# Designing a nanobody against a DUF3060 protein

The target is a DUF3060 domain-containing protein from Mycobacteriaceae.

Target sequence: MPPGSTFSVSGTHKQVAVYCDECSVNVSGVSNTVEILGNCDTLTVSGVENAVTVDTAVKIGVSGFDNRVTYHSGEPDVSKSGNNNTVQQG

Starting nanobody, numbered sequentially along the chain: QVQLQESGGGLVQPGGSLRLSCAASGFTDFNPLMYWVRQAPEKGLEWVSVIDWDGGDAYYADSVKGRFTVSRDNAKNTLYLQMNSLKPEDAAQYYCAKVELDKYGIPYLVRGQGTQVTVSS

A model of the two together, with the target as the first chain:
């Protein structure tokens, strides 16, 4: 996949796994579970009660409510807005 | 540019009902979700309901399930929130909301000016 590709998840109660090699991932929806394997450039999450994991990311932006984002390693640039969103290393 | 305008708030007795409206325009980056959210004095912003624009499916916070119903009028680009069996803890400023991306691709929440709901005997 060429660098700069974007993958989007929207909808409700979806379970998605995607491989990312310097791509961008957008998650917008309700109660989705998304696993991102590899090195993401930009991860954006907006919606309600989404659970997203990523191996690494350069940037993570979260907006909305009750979203949980976990990155496994690295030092992403994190932006949060809305309420009760978490971004943690795990 | 997205513009949102809420109306229909007011004073109601416990157990009463209100219907809120949200006039929406200027959807330039179509996202599938629209929200009703509320904020009580000295509290954070709390989501109340979400409607999936494409499929029309609606989701509710546990605190309002069975009492609140979101709907839309396709001809008017208007969302409604029917609030029944209102409780004092439902008193808040109510907003409709949508997530948009800024020019740098960073998500932020857009909301209107809000409409006040007061529940008192």
């Amino acid at each position: 996949m060429p660098p700069g590709s974007t993958f989007s998840v929207s909808g409700t109660h979806k379970q998605v796994a995607v491989y990312c090699d310097e791509c961008s991932v957008n998650v917008s929806g309700v109660s989705n579970t998304v696993e991102i394997l590899g090195n993401c450039d930009t991860l954006t999450v907006s919606g309600v009660e989404n659970a997203v994991t990523v191996d690494t990311a350069v940037k993570i932006g979260v907006s909305g409510f009750d979203n949980r984002v976990t990155y496994h390693s690295g030092e992403p640039d994190v932006s949060k807005s809305g309420n009760n969103n978490t971004v943690q290393q795990g | 540019q997205v513009q949102l305008q809420e109306s229909g708030g007011g004073l109601v007795q416990p157990g009463g009902s209100l219907r809120l409206s949200c006039a929406a325009s200027g959807f330039t980056d179509f996202n599938p979700l629209m929200y009703w959210v509320r904020q009580a004095p000295e509290k954070g912003l709390e989501w109340v309901s979400v409607i999936d624009w494409d499929g029309g499916d609606a989701y509710y916070a546990d605190s309002v399930k069975g009492r609140f119903t979101v709907s839309r009028d396709n001809a008017k680009n208007t969302l409604y929130l029917q609030m029944n069996s209102l409780k004092p803890e439902d008193a808040a400023q109510y907003y409709c909301a949508k997530v948009e991306l800024d020019k740098y691709g960073i998500p932020y929440l857009v909301r209107g000016q809000g409409t006040q709901v007061t529940v008192s005997s």

All structures and binding outcomes here are computer predictions, not measurements.

## The CDR loops and the target's strands

Design 1. How does Val50Tyr+Pro107His compare with the starting nanobody, the first incumbent?

Result: It ranks lower. Originally, Val50 in CDR2 grazes target Val30 and Val48, while Pro107 in CDR3 rests against target Thr44 and Gly61. The variant cannot be placed reliably; the larger rings may crowd the interface, but neither swap is isolated.

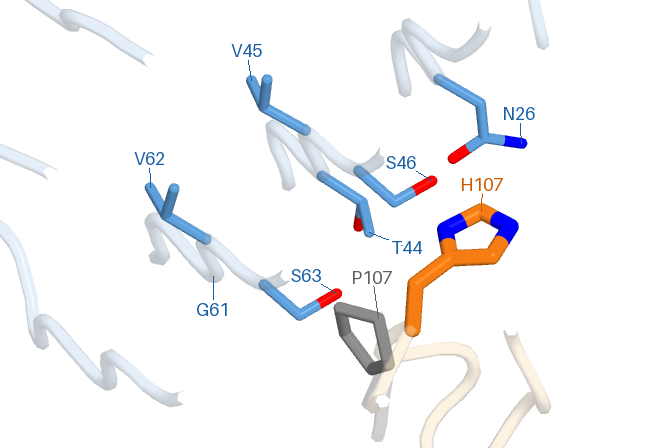
Pro107His near target Thr44 and Gly61, with the old side chain gray, the new one orange and target residues blue. Dashes in these pictures mark polar contacts in a single prediction; the text goes by what most predictions agree on, which may be fewer bonds.

Design 2. What does Val99Gly+Pro107Ala do?

Result: Predicted affinity is about the same, so the incumbent stays. In CDR3, Gly99 gives up valine's contact with target Ser46, and Ala107 only brushes target Thr44, Val62 and Ser63. Binder Ile106 now meets target Gly61, perhaps compensating.

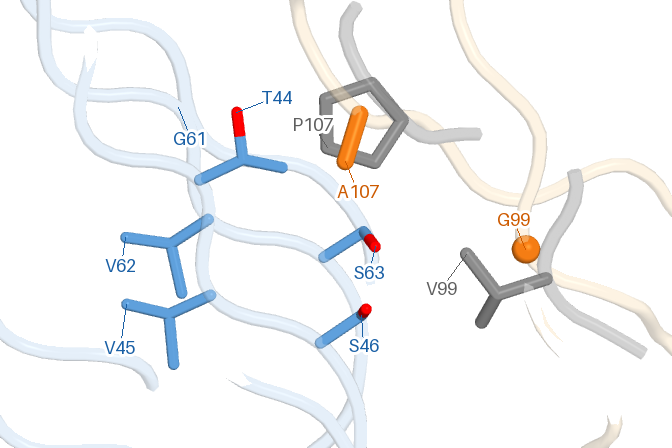
Val99Gly+Pro107Ala beside target Thr44, Ser46 and Ser63.

Design 3. How does Leu33Phe+Leu109His fare?

Result: It ranks far lower. In the incumbent, Leu33 in CDR1 lies against target Gly29, and Leu109 in CDR3 against target Phe65. A bulky phenylalanine or polar histidine could disturb these contacts, but no dependable structure emerges to tell.

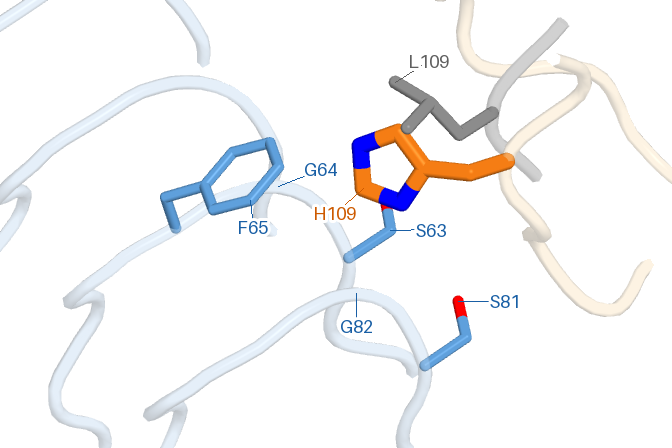
Leu109His near target Phe65 and Ser81.

Design 4. Does Pro32Thr change the ranking?

Result: Hardly, and it is not kept. Neither residue at this CDR1 position touches the target consistently, although binder Pro107 gains a contact with target Val62.

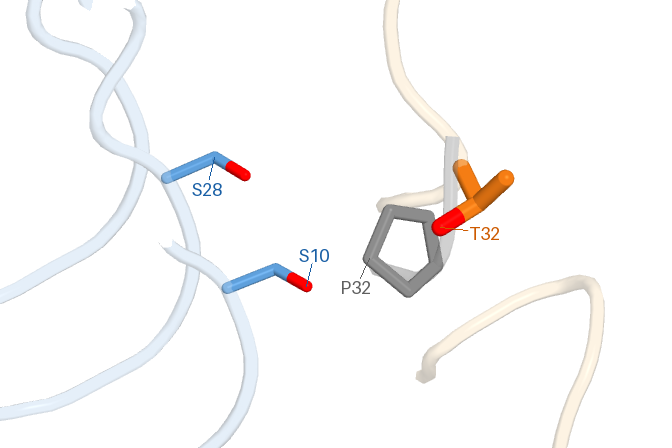
Pro32Thr with target Ser10 and Ser28.

Design 5. What follows from Asn31Tyr+Pro107Asn?

Result: The pair is predicted to boost binding and becomes the incumbent. Where Asn31 had no lasting contact, Tyr31 hydrogen-bonds to target Asn26 and Thr44 and touches Ser28. Asn107 retains proline's contacts and adds hydrogen bonds to target Ser63 and the backbone of Val45 and Val62. Unlike proline, asparagine can donate hydrogen bonds, which plausibly suits these strands, though either swap could explain the gain.

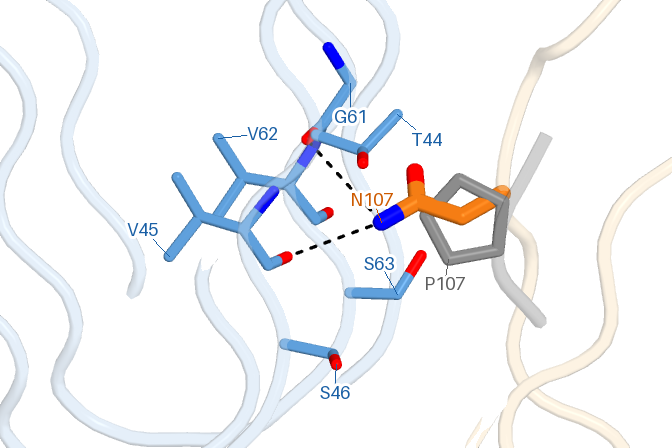
Pro107Asn among target Val45, Val62 and Ser63.

Design 6. What is the effect of Leu101Gln+Tyr104Glu in CDR3?

Result: Predicted affinity is far lower. Position 101 stays out of steady contact, while Glu104 turns a faint touch on target Lys59 into a backbone hydrogen bond. However, binder Asn107 loses its bonds to target Val45 and Ser63, suggesting a costly shift in the loop.

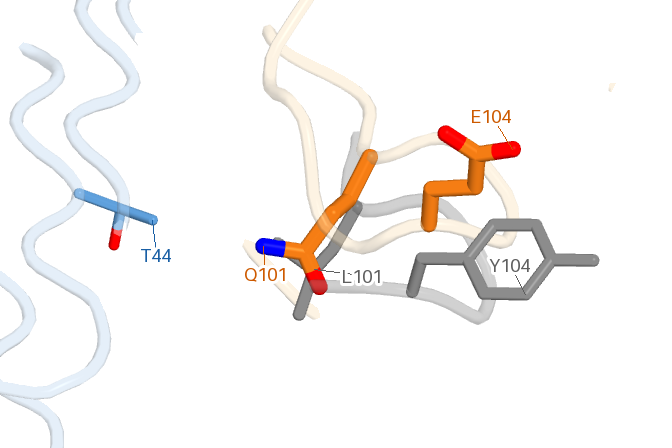
Leu101Gln+Tyr104Glu with target Thr44.

Design 7. Where does Val99Asp rank?

Result: It ranks higher and is carried forward. Valine leaned on target Ser46 and Ser63; aspartate hydrogen-bonds to Ser63, probably a better match for a hydroxyl-rich surface. Binder Tyr35 also gains contact with target Val48 and Gly64, although binder Asn107 and Tyr108 lose their backbone bonds to target Ser63.

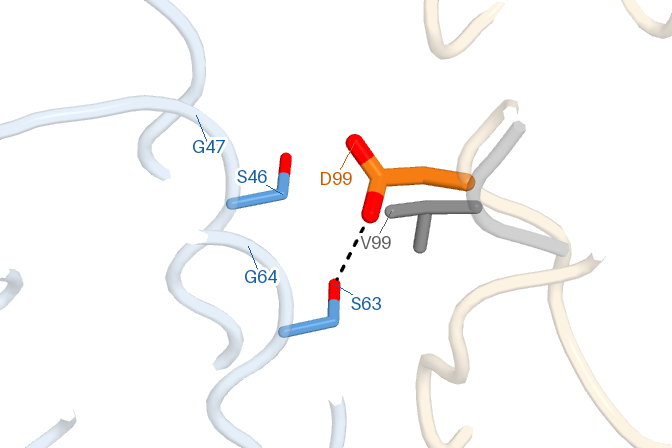
Val99Asp beside target Ser46 and Ser63.

Design 8. What happens with Phe30Tyr in CDR1?

Result: Predicted binding is essentially unchanged, and the incumbent remains. Phe30 touches target Asn26, whereas tyrosine finds no stable partner, so that contact seems dispensable.

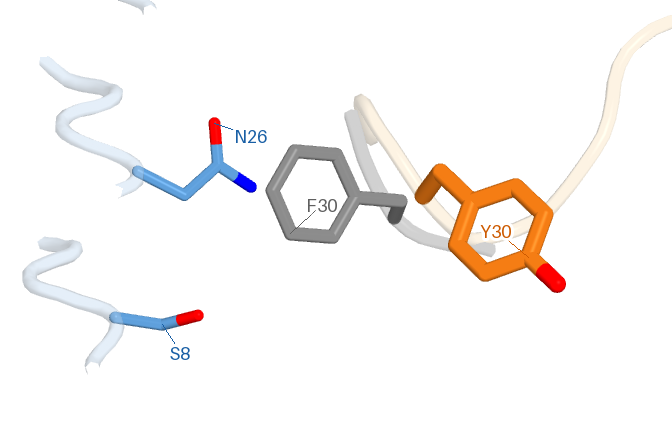
Phe30Tyr with target Ser8 and Asn26.

Design 9. How does Asn107Gln+Leu109His compare?

Result: It is predicted to diminish binding sharply. The longer Gln107 still bonds to target Ser63 but loses Thr44, Gly61 and the Val45 backbone. His109 keeps leucine's contact with target Phe65 and backbone bond to Ser81, and also reaches Gly82. A misplaced amide, a polar ring against phenylalanine, or both may be responsible.

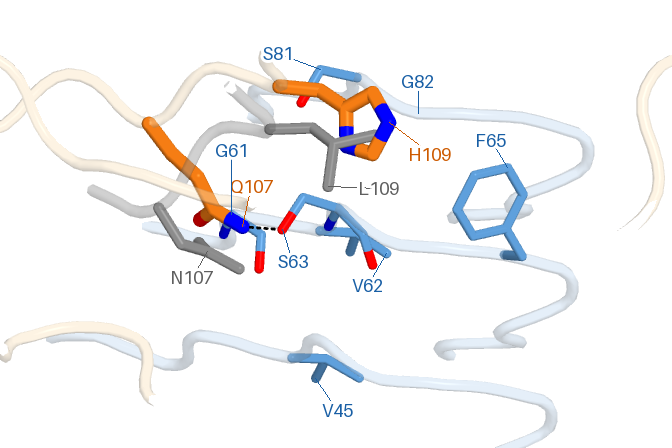
Asn107Gln+Leu109His near target Ser63, Phe65 and Ser81.

Design 10. What does Val50Thr+Asp99Tyr do?

Result: It ranks far lower, with no trustworthy placement on the target. Tyr99 replaces the carboxylate that bonded to target Ser63 with a large ring, and Thr50 adds polarity where valine skimmed target Val30 and Val48. Either could be at fault.

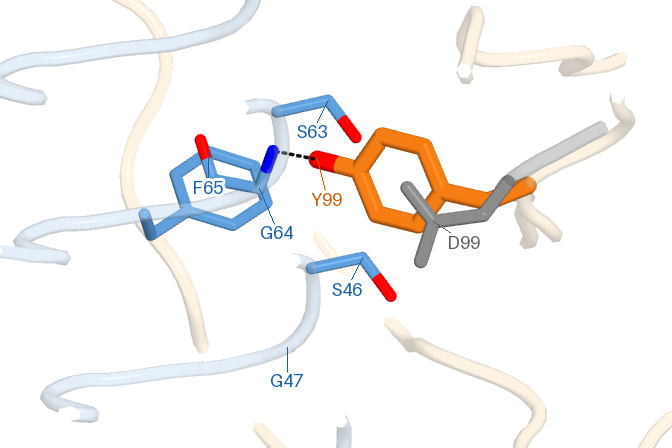
Asp99Tyr with target Ser46, Ser63 and Phe65.

Design 11. How does Tyr31Asn+Pro32Asn fare?

Result: Predicted affinity is higher, making this the incumbent. The restored Asn31 lacks tyrosine's bond to target Thr44 and only grazes Ser28 and Ser46, while Asn32 loses proline's slight touch on target Ser28. Elsewhere, binder Asn107 gains a hydrogen bond to target Ser46, and binder Tyr104 a backbone bond to target Lys59. A less engaged CDR1 may let CDR3 settle better.

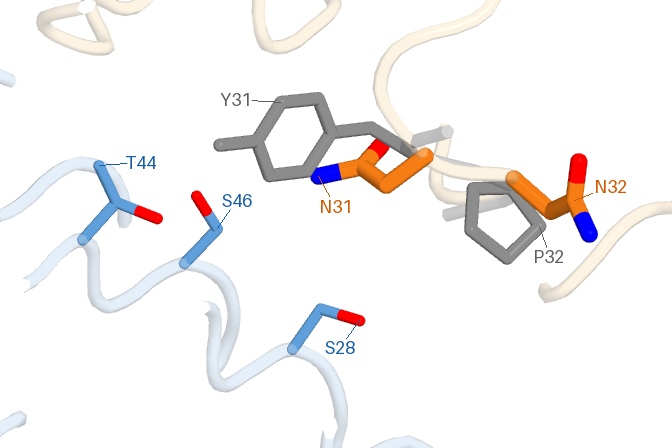
Tyr31Asn+Pro32Asn with target Ser28, Thr44 and Ser46.

## The middle of CDR3

Design 12. What follows from Ile106Leu+Asn107Leu?

Result: The design ranks lower. Position 106 trades target Lys59 for Ser79. Leu107 lies against target Val62 and Ser63, but its hydrocarbon side chain cannot replace asparagine's bonds to Val45, Ser46 and Ser63, a likely part of the cost.

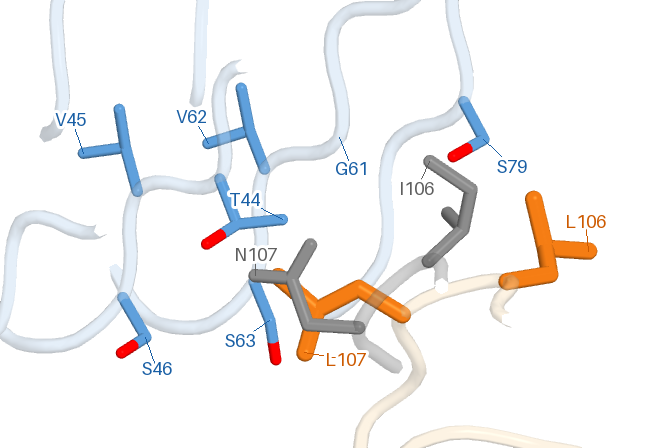
Ile106Leu+Asn107Leu near target Val62, Ser63 and Ser79.

Design 13. What does Asn107Pro do on its own?

Result: It is predicted to diminish binding. Proline still meets target Thr44, Gly61 and Ser63, but the hydrogen bonds disappear, and binder Tyr104 and Ile106 let go of target Lys59. This reversal isolates the benefit of Asn107, which probably comes from its polar bonds.

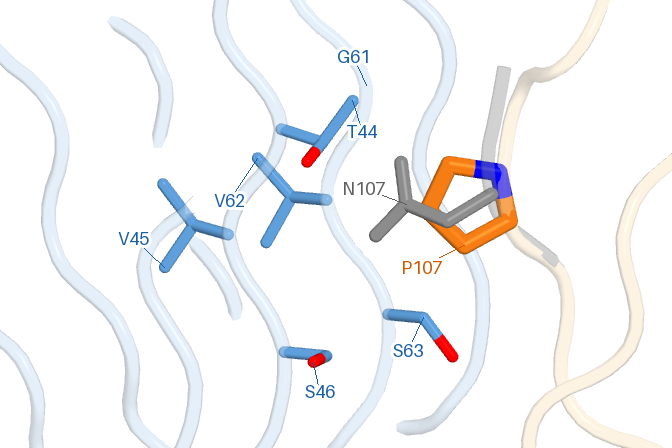
Asn107Pro beside target Thr44, Gly61 and Ser63.

Design 14. Where does Tyr104Arg rank?

Result: It is about level with the incumbent and is not adopted. Arginine keeps the backbone bond to target Lys59 and adds a salt bridge to target Asp77. The cost of stripping water from both charges may offset their attraction.

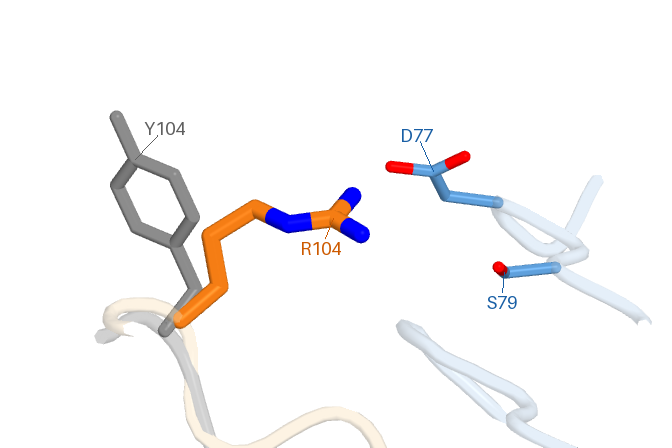
Tyr104Arg with target Asp77 and Ser79.

## The patch around target Gly29 and Val48

Design 15. What is the effect of Leu33Ser?

Result: Predicted affinity is much lower. Leucine sits against target Gly29, whereas serine scarcely reaches it or Ser28. Target Ser46 also exchanges its bond with binder Asn107 for bonds with Asn31 and Asp99. Glycine has no side chain, so covering it may require leucine's nonpolar reach.

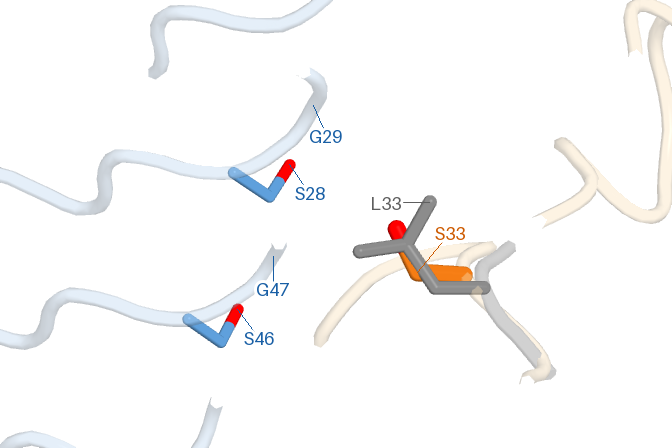
Leu33Ser near target Ser28 and Gly29.

Design 16. What happens with Val50Lys?

Result: It ranks far lower. Valine's contact with target Val48 gives way to lysine's with target Val30. Binder Leu33 and Tyr35 lose target Gly29 and Gly64 respectively, and framework Trp47 loses its bond to target Asp66. A long, charged side chain seems to disrupt this nonpolar patch.

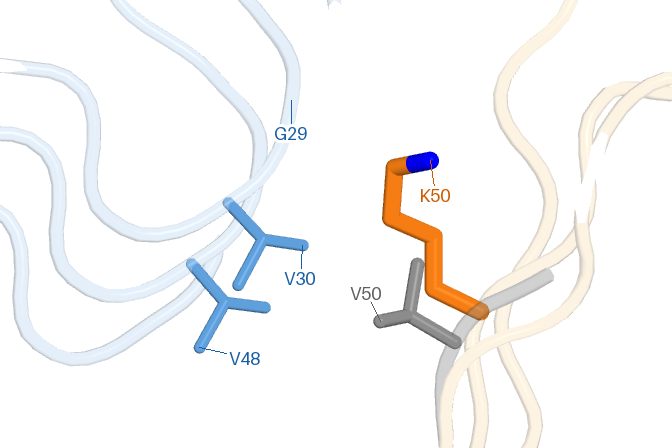
Val50Lys among target Gly29, Val30 and Val48.

Design 17. How does Tyr35Leu+Val50Arg compare?

Result: It is predicted to diminish binding greatly, and no convincing complex is found. Tyr35 in CDR1 had bonded to the backbone of target Gly47 and contacted Gly64 and Phe65; leucine lacks its hydroxyl and ring. Arg50 introduces charge where valine met target Val48. Both swaps may contribute.

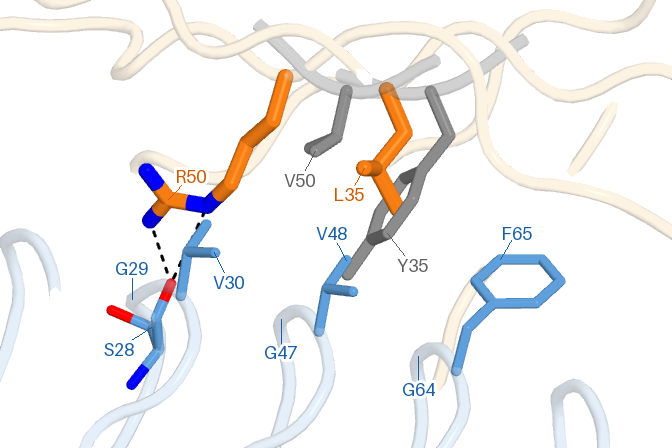
Tyr35Leu+Val50Arg with target Gly47, Val48 and Phe65.

## The whole interface

The best overall is design 11, which ranks far higher than the start and has a confidently predicted interface. Its net swaps are Pro32Asn+Val99Asp+Pro107Asn.

Final sequence: QVQLQESGGGLVQPGGSLRLSCAASGFTDFNNLMYWVRQAPEKGLEWVSVIDWDGGDAYYADSVKGRFTVSRDNAKNTLYLQMNSLKPEDAAQYYCAKDELDKYGINYLVRGQGTQVTVSS

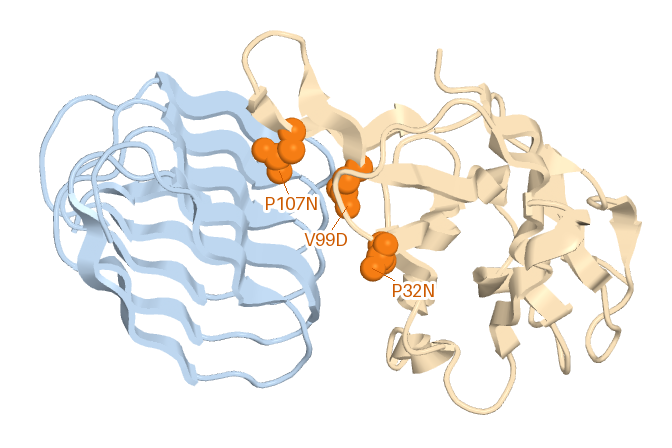
The final complex, with the target pale blue, the binder pale orange and side chains that differ from the start as orange spheres.

The predictions favor short, polar side chains facing the strands that carry target Ser46 and Ser63: aspartate at binder position 99 and asparagine at 107, each supported by a single swap.

Around target Gly29, Val48 and Phe65, they favor keeping nonpolar and aromatic residues. Evidence is most direct for binder Leu33 and Val50, since Tyr35 and Leu109 change only in paired swaps. Binder Val37, Leu45 and Trp47 also contact target Phe65, and binder Tyr59 meets target Thr12 and Val30, though these positions are untested.

The predictions disfavor a small polar residue at binder position 33, a long positive one at 50, and losing the hydrogen bonds at 107. Extra contacts at 31 or 104 need not raise predicted affinity; a well-seated CDR3 beside an intact nonpolar patch appears to matter more.